# Designing an antibody Fv against a Streptomyces site-specific integrase

The target is a site-specific integrase from Streptomyces.

Target sequence: MPSRSWTLGEWLAYWLEHIVKPEREHNTYVKYESKVRLYLVPHLGKKSLVKLTPAQIRTFMAALRREKVGASARFEVLRVLRNALNRAMREELVTRNVALLVDMPKVSKDRGTAWNAREAIAFLRSVRAHRLYAACVLVPGPRPPAQ

Starting Fv, numbered sequentially along each chain: VH: EVQLVQSGPELKKPGASVKVSCKASGYRVTFYFMNWVRQAPGQGLEWMGWIFMGDGDTTYADDFKGRFVFSLDTSVSTAYLQISSLKAEDTAVYYCERGPYPHNWGQGTLVTVSS VL: DIQVTQSPSSLSASVGDRVTITCITSTDIDKFLNWYQQKPGKVPKLLISGASKLQPGVPSRFSGSGSGTDFTLTISSLQPEDVATYYCLQDYDEPFTFGQGTKVEIK

Folding the sequences together gives this model.
Amino acid sequence: MPSRSWTLGEWLAYWLEHIVKPEREHNTYVKYESKVRLYLVPHLGKKSLVKLTPAQIRTFMAALRREKVGASARFEVLRVLRNALNRAMREELVTRNVALLVDMPKVSKDRGTAWNAREAIAFLRSVRAHRLYAACVLVPGPRPPAQ
Amino acid sequence: EVQLVQSGPELKKPGASVKVSCKASGYRVTFYFMNWVRQAPGQGLEWMGWIFMGDGDTTYADDFKGRFVFSLDTSVSTAYLQISSLKAEDTAVYYCERGPYPHNWGQGTLVTVSS
Amino acid sequence: DIQVTQSPSSLSASVGDRVTITCITSTDIDKFLNWYQQKPGKVPKLLISGASKLQPGVPSRFSGSGSGTDFTLTISSLQPEDVATYYCLQDYDEPFTFGQGTKVEIK
């Protein structure tokens, strides 16, 4: 297994190409890749993987909020980071997933828009599957446009 | 396959400038730092600093703050080392090198400074 | 800045000999030390990362050990193709620093 010093950008590149791409659906790879390329690498890619701190991740999340990135997107970005760091921990590159020590953004408290019952049920079903890896207490947000 | 291909050798007079290029391919260039390493004739390796290929942010070792400037052009995945006010002691091979996985070095660029 | 002191500066040994090269750092760098081999006229090649992780394609006679401040590269049975200069590099904190190098020759 790799034991050399990694930056987060290097680890995310390896994780995307050698773990996510061969093991997950293409649509999952595309979603993860876009969050990594657009948000994680520009803000955190230079950080040492083993020296990454919860404070640095909180600063990152605050920066996304100041840039007007929506709460659902910020939630997804932190979830992607948590997934990548869980794998780094299983690969013994880090001893702890520091992204788990940062609170998830609250998704629907700032919206004022109600979901219909079907949208709320669909979100809760997806969150239930996600809960096997992380706690999620967010109220459902708007659905993406129909495809 | 990761490749780092550097520009060819340079012969310069003291006081001139030189710009060495390092073209990267075969990986997500903007996710990585590019290191620059100097080796004077018969001497050891010196880490000069690095540039983050995603945003151009640089760190220089103390001996290389001033006349040495790293830059990049992401449209062609190329890092640059510019040395101004060249001195005889700048005569060296200059390497670009990419991070630990997968590990790769450029072939080196000899810069010779003589009157 | 983290100082890295590499010793010896050169050595001469016979084929089959066990060779050890040492790097000592001025501060605790955990395991963030790499070993490179540079054969004459060639670019450097990474042998060992993270103090002890042998890179793919590197012969098993090479090994690395240590953590904290004291690090060792060992060649268990020196071969003619091992004639090279060896460098350690700390990549714990910027500026990263190479050891001065150890030139290994065959008697």
């Amino acid at each position: 297994m790799p034991s050399r010093s990694w930056t987060l950008g290097e680890w995310l590149a390896y994780w995307l190409e050698h773990i996510v791409k061969p093991e997950r659906e293409h649509n999952t790879y595309v979603k993860y890749e876009s969050k990594v390329r657009l948000y994680l690498v520009p803000h955190l890619g230079k950080k040492s993987l083993v020296k990454l701190t919860p404070a640095q991740i909180r600063t990152f999340m605050a920066a996304l909020r100041r840039e007007k990135v929506g709460a659902s997107a910020r939630f997804e970005v932190l979830r992607v980071l948590r997934n990548a760091l869980n794998r780094a921990m299983r690969e013994e590159l880090v001893t702890r997933n520091v992204a788990l020590l940062v609170d998830m953004p609250k998704v629907s408290k700032d919206r004022g828009t109600a979901w219909n019952a079907r949208e709320a049920i669909a979100f809760l079903r997806s969150v239930r599957a996600h809960r096997l890896y992380a706690a999620c207490v967010l109220v459902p947000g708007p659905r993406p446009p129909a495809q | 396959e990761v490749q780092l291909v550097q520009s060819g050798p340079e012969l310069k007079k003291p006081g001139a400038s030189v710009k060495v290029s390092c073209k990267a391919s075969g990986y997500r260039v903007t996710f990585y730092f590019m290191n620059w390493v100097r080796q004077a004739p018969g001497q050891g390796l010196e880490w000069m600093g690095w540039i983050f290929m995603g945003d151009g942010d640089t760190t220089y070792a103390d001996d290389f703050k001033g006349r040495f400037v790293f830059s990049l052009d992401t449209s062609v995945s190329t890092a640059y080392l510019q040395i101004s006010s060249l001195k005889a002691e700048d005569t060296a091979v200059y390497y670009c090198e990419r991070g630990p996985y997968p590990h790769n070095w450029g072939q080196g660029t000899l810069v010779t400074v003589s009157s | 800045d983290i100082q890295v002191t590499q010793s010896p500066s050169s050595l001469s040994a016979s084929v089959g000999d066990r060779v050890t090269i040492t790097c000592i750092t001025s501060t605790d760098i955990d395991k963030f030390l790499n070993w490179y081999q540079q054969k004459p006229g060639k670019v450097p090649k990474l042998l060992i990362s993270g103090a002890s992780k042998l890179q793919p394609g590197v012969p098993s006679r090479f090994s690395g050990s240590g953590s904290g401040t004291d690090f060792t590269l060992t060649i268990s049975s020196l071969q003619p193709e091992d004639v090279a200069t060896y460098y350690c590099l700390q990549d714990y904190d910027e500026p990263f620093t190479f050891g001065q190098g150890t030139k290994v020759e065959i008697k």

All structures and binding outcomes here are computed, not measured.

1. What is the predicted binding outcome of light D93A? A large reduction. In the starting design, light D93 in CDR-L3 forms a salt bridge with target K51. Alanine has neither the charge nor the reach to do this, and the candidate cannot be placed reliably on the target. The charge pair therefore seems to be an important anchor. The starting design remains the running best.

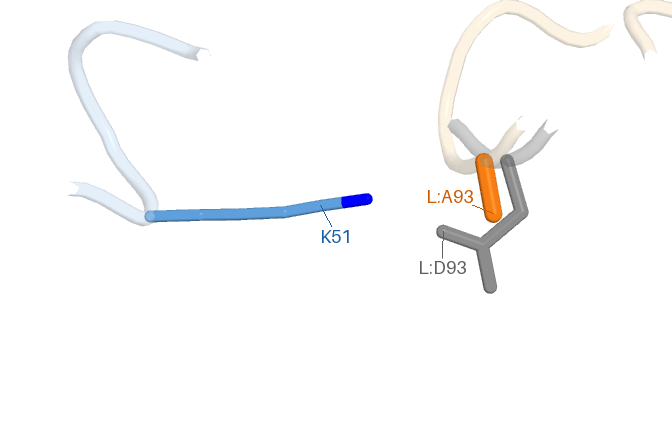
Light D93A is overlaid on the earlier pose beside target K51, with the old side chain gray, the new one orange and the target blue. Each close-up shows one of several predicted models, with close polar atoms joined by dashes; the description keeps to bonds found in a majority of the models.

2. After heavy Y32L/P100D, does predicted binding go down? Yes, sharply. Heavy Y32 in CDR-H1 rests against target E10 and A13, while heavy P100 in CDR-H3 lies against target R4 and E10. No dependable bound structure emerges after the swaps. Leucine removes a flat ring, and aspartate may put a negative charge too near target E10, but the two effects cannot be separated. Neither swap is kept.

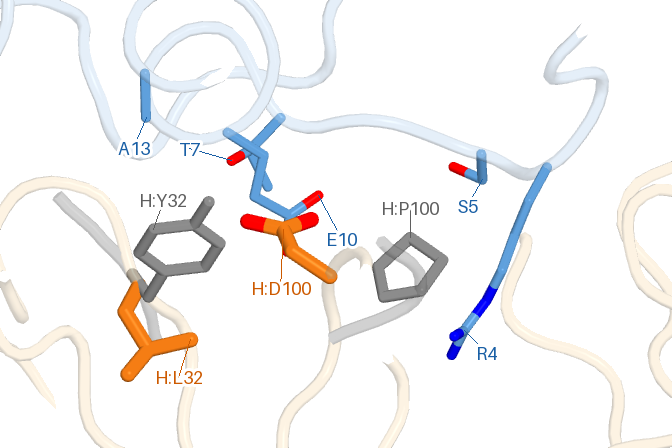
Heavy Y32L/P100D is overlaid on the earlier pose with target R4, S5, T7, E10 and A13.

3. Weaker or stronger: the binder with heavy Y32D/D55I? Much weaker, by prediction. The first swap replaces the ring beside target E10 and A13 with an acid that the glutamate could repel. The second removes the charge that lets heavy D55, in CDR-H2, pair with target K46. Either could be costly, and the candidate's placement is too uncertain to reveal new contacts. The running best is unchanged.

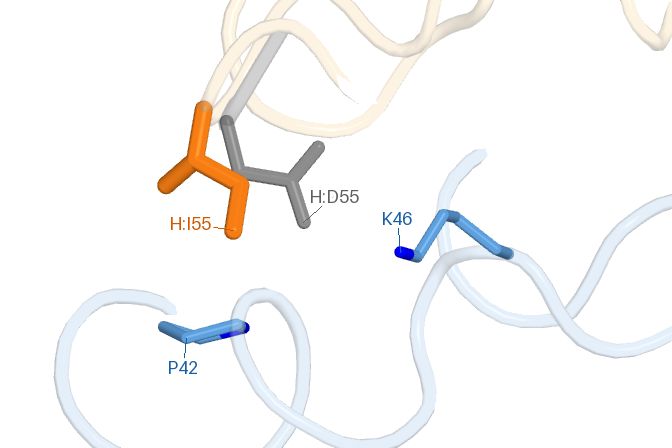
Heavy D55I is overlaid on the earlier pose with target P42 and K46.

4. Is heavy D55V/light S49N expected to hold the target more firmly than the running best does? No, far less firmly. Light S49, a framework residue, only grazes target S3 and R4. As asparagine, it hydrogen-bonds to the backbone of target M1 and P2 and sits against target P2 and S3. Heavy W50 and light D91 also gain packing with target R4, as does heavy P100 with target P2. Heavy V55, however, gives up the salt bridge to target K46 and merely brushes target P42. That loss may outweigh the added contacts, although neither swap is tested alone. Both are dropped.

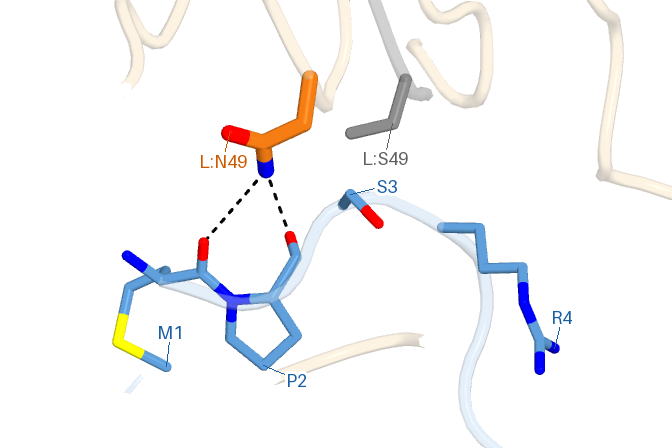
Light S49N is shown with target M1, P2, S3 and R4.

5. Should heavy F31Y/P100G be avoided? No, it boosts predicted binding. Heavy F31 in CDR-H1 occupies a largely nonpolar patch formed by target A13, V36, R37 and V41. Tyrosine keeps a ring there, trading contact with target R37 for G9. Glycine at heavy 100 gives up proline's packing against target R4 and E10 and only skims target S3, W6 and E10. The contacts do not readily explain the gain, though a more flexible CDR-H3 might contribute. Both swaps enter the running best.

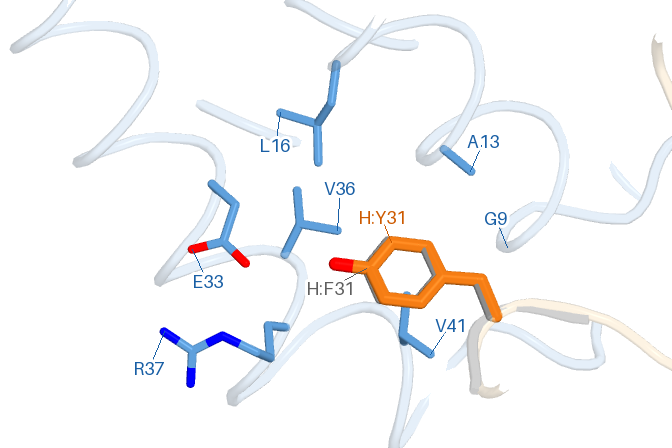
Heavy F31Y is shown with target G9, A13, L16, E33, V36, R37 and V41.

6. Which direction does the computed affinity move with heavy F33I? Upward. Heavy F33 in CDR-H1 touches target T7 and K46, whereas isoleucine touches only T7. Elsewhere, the backbone of heavy G100 gains a hydrogen bond to target S3, and heavy Y31 loses its contact with target G9. The smaller, still hydrophobic side chain may let the neighboring loops settle more comfortably. This swap is carried forward.

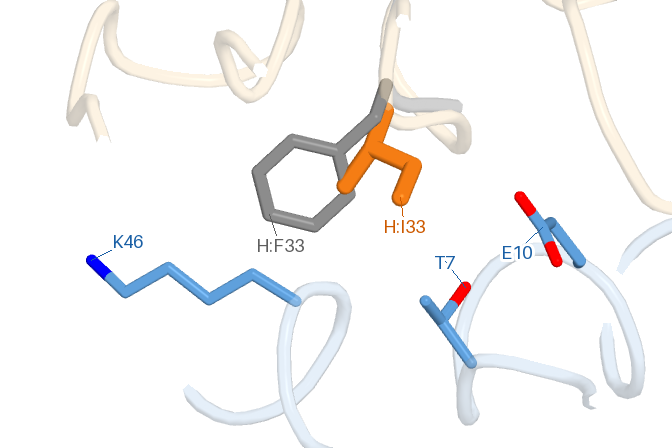
Heavy F33I is shown with target T7, E10 and K46.

7. What does heavy Y31V/Y101W do to modelled binding? It reduces it greatly. In the running best, heavy Y31 covers target A13, V36, R37 and V41, and heavy Y101 in CDR-H3 meets target P2 and Y14. The candidate finds no convincing position on the target. Valine may be too short to span the first patch, tryptophan may be too bulky for the second, or both. Neither is kept.

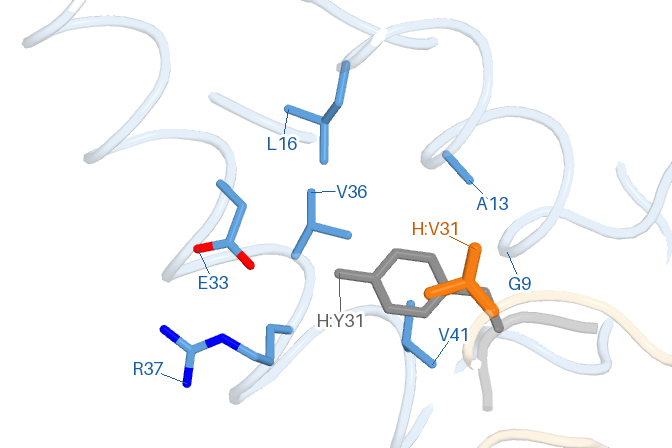
Heavy Y31V is shown with target G9, A13, L16, E33, V36, R37 and V41.

8. Does predicted binding fall after heavy G99P/G100P? Yes, a long way. Before these CDR-H3 swaps, heavy G99 has only a glancing contact with target E10, and the backbone of heavy G100 hydrogen-bonds to target S3. Afterward, heavy P99 presses against target R4, and heavy P100 against target R4, W6 and E10. Some packing is added elsewhere too, but heavy I33 leaves target T7, and light S49 and D91 lose their hydrogen bonds to the backbone of target S3 and S5, respectively. Adjacent prolines may stiffen the loop into a shape that displaces its neighbors. The running best stays as it is.

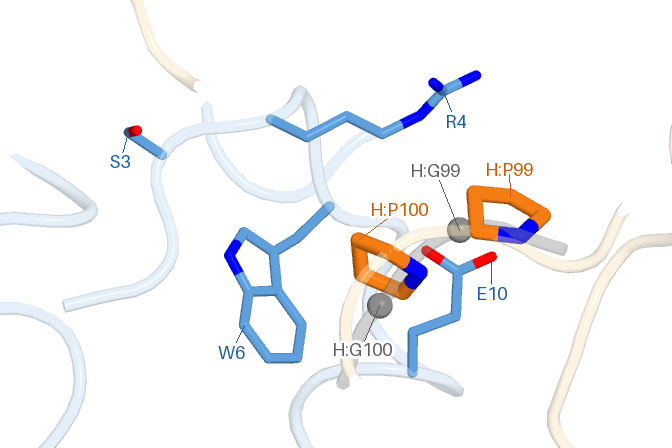
Heavy G99P/G100P is shown with target S3, R4, W6 and E10.

9. Is the binder with heavy Y101K/light N34K weaker or stronger? It is predicted to be far weaker. Heavy Y101 lies against target P2 and Y14, and light N34 in CDR-L1 against target R4. With the two lysines, the bound arrangement becomes uncertain. Losing an aromatic surface and putting a positive charge beside an arginine are both plausible causes. The candidate is set aside.

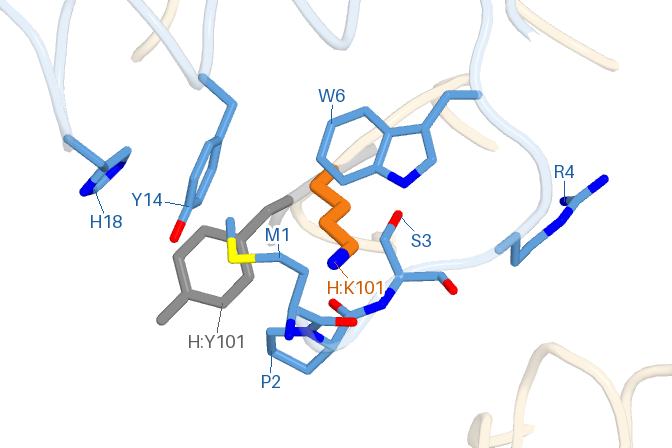
Heavy Y101K is overlaid on the earlier pose with target M1, P2, S3, R4, W6, Y14 and H18.

10. Does heavy Y101I/light Q55Y leave the target bound more firmly than the running best does? No, less firmly in the prediction. Isoleucine at heavy 101 keeps contact with target Y14 and exchanges target P2 for W6. Light Q55 in CDR-L2 also rests on target P2, but its tyrosine replacement finds no lasting partner. The hydrogen bond from heavy G100 to target S3 disappears as well. A looser hold on the start of the target chain could explain the decline, and either swap could be responsible. Both are dropped.

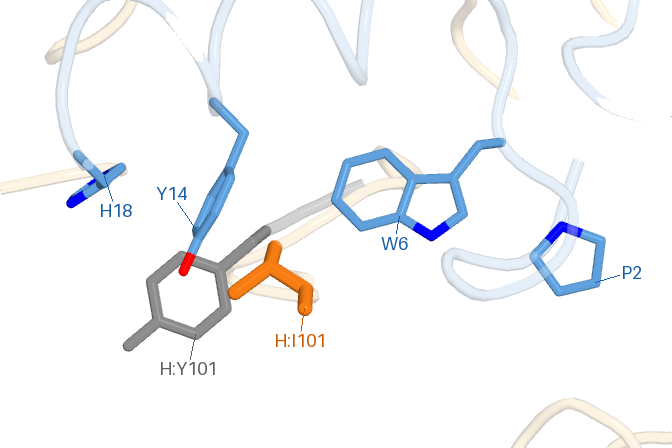
Heavy Y101I is shown with target P2, W6, Y14 and H18.

11. Should heavy Y31F/G99P be avoided? No, computed binding improves. The restored phenylalanine keeps the contacts with target A13, V36, R37 and V41 and adds target L16, which suits a wholly nonpolar ring. Heavy P99 packs against target E10, which glycine hardly reaches. Light F32 gains contact with target R4, and light D91 a hydrogen bond to target S5. Meanwhile, heavy E97 loses its salt bridge to target R4, and heavy G100 and light S49 lose their hydrogen bonds to target S3. Neither swap can take sole credit, but comparison with candidate 8 suggests that heavy P99 is easier to accommodate when glycine follows it. This becomes the running best.

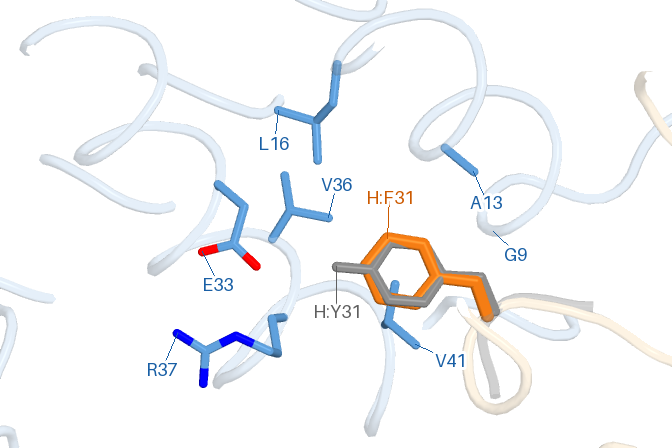
Heavy Y31F is shown with target G9, A13, L16, E33, V36, R37 and V41.

12. Which way does the predicted affinity move with heavy Y32N? Steeply downward. Tyrosine lies across target E10 and A13, while the smaller, polar asparagine reaches only E10. This single swap suggests that the ring's broad surface matters, which also fits the large losses in the paired swaps that put leucine or aspartate here. The tyrosine stays.

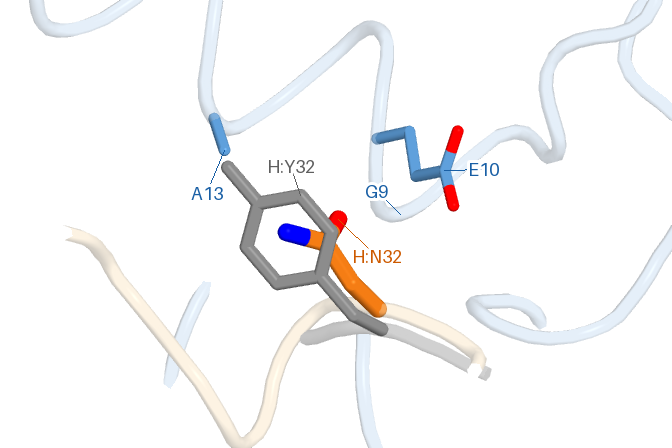
Heavy Y32N is shown with target G9, E10 and A13.

13. What is the expected binding outcome of heavy F31S? A large reduction. Phenylalanine spans target A13, L16, V36, R37 and V41, and with serine the complex cannot be modelled with confidence. A small polar side chain probably leaves this hydrophobic patch uncovered, in line with the possibility that valine is too short in candidate 7. The running best keeps its phenylalanine.

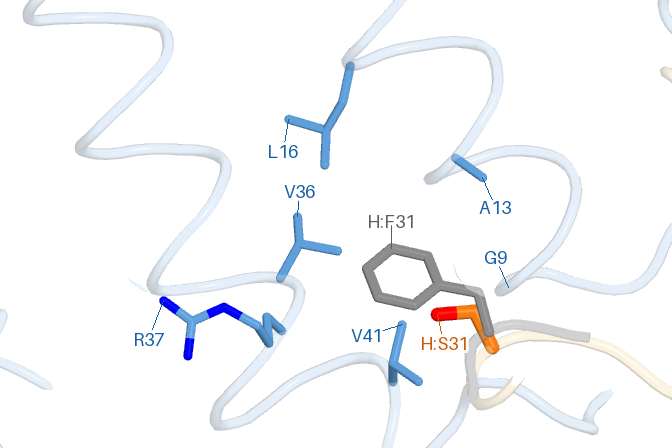
Heavy F31S is overlaid on the earlier pose with target G9, A13, L16, V36, R37 and V41.

14. After heavy F52I, does modelled binding go down? Yes, by a wide margin. Heavy F52 in CDR-H2 lies against target G45 and K46, and the isoleucine candidate has no trustworthy placement. A flat ring may fit over the glycine backbone and the lysine's carbon chain in a way that a branched side chain cannot. The same exchange helps at heavy 33, so its value depends on the surroundings. The swap is not kept.

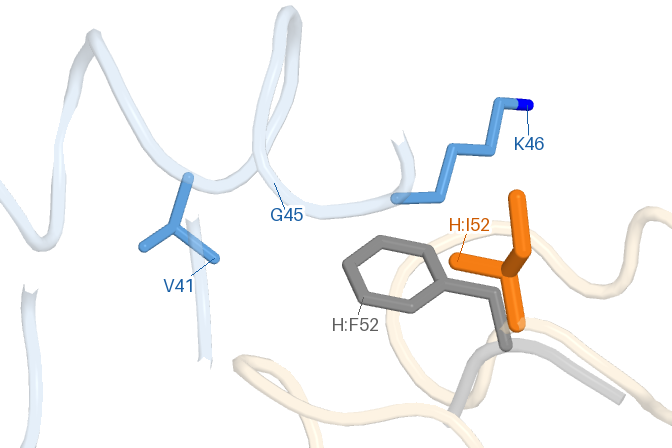
Heavy F52I is overlaid on the earlier pose with target V41, G45 and K46.

The overall best is candidate 11, which is predicted to bind far better than the starting design and has a confidently modelled interface. Its net changes are heavy F33I/G99P/P100G, since heavy 31 returns to phenylalanine.

Final Fv: VH: EVQLVQSGPELKKPGASVKVSCKASGYRVTFYIMNWVRQAPGQGLEWMGWIFMGDGDTTYADDFKGRFVFSLDTSVSTAYLQISSLKAEDTAVYYCERPGYPHNWGQGTLVTVSS VL: DIQVTQSPSSLSASVGDRVTITCITSTDIDKFLNWYQQKPGKVPKLLISGASKLQPGVPSRFSGSGSGTDFTLTISSLQPEDVATYYCLQDYDEPFTFGQGTKVEIK

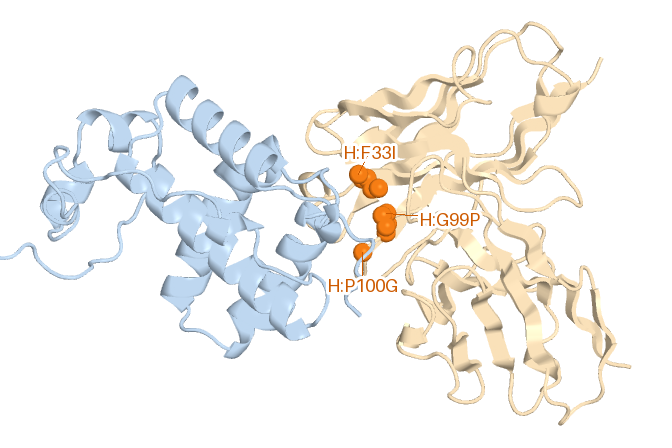
The whole final complex is shown with the target pale blue, the binder pale orange and the side chains that differ from the start as orange spheres.

What does this target want from a binder? The predictions favor aromatic rings at heavy 31 for the patch around target A13, L16, V36 and V41, at heavy 32 over target E10 and A13, and at heavy 52 against target G45 and K46. They also favor keeping heavy Y101 beside target W6, Y14 and H18, although its replacements are tested only in pairs. At heavy 33, isoleucine is preferred to phenylalanine, and at heavy 99 and 100 the best design has proline followed by glycine.

Around these rings, the predictions favor acids facing the target's lysines: light D93 for target K51 and, on evidence from paired swaps, heavy D55 for target K46. The final interface also has salt bridges from heavy D57 to target K46, light D30 to target R4, and heavy R28 to target E17 and E33, though no swap tests them. The predictions argue against shrinking the key rings, removing the lysine-facing acids or placing two prolines together at heavy 99 and 100, even when new contacts appear in exchange.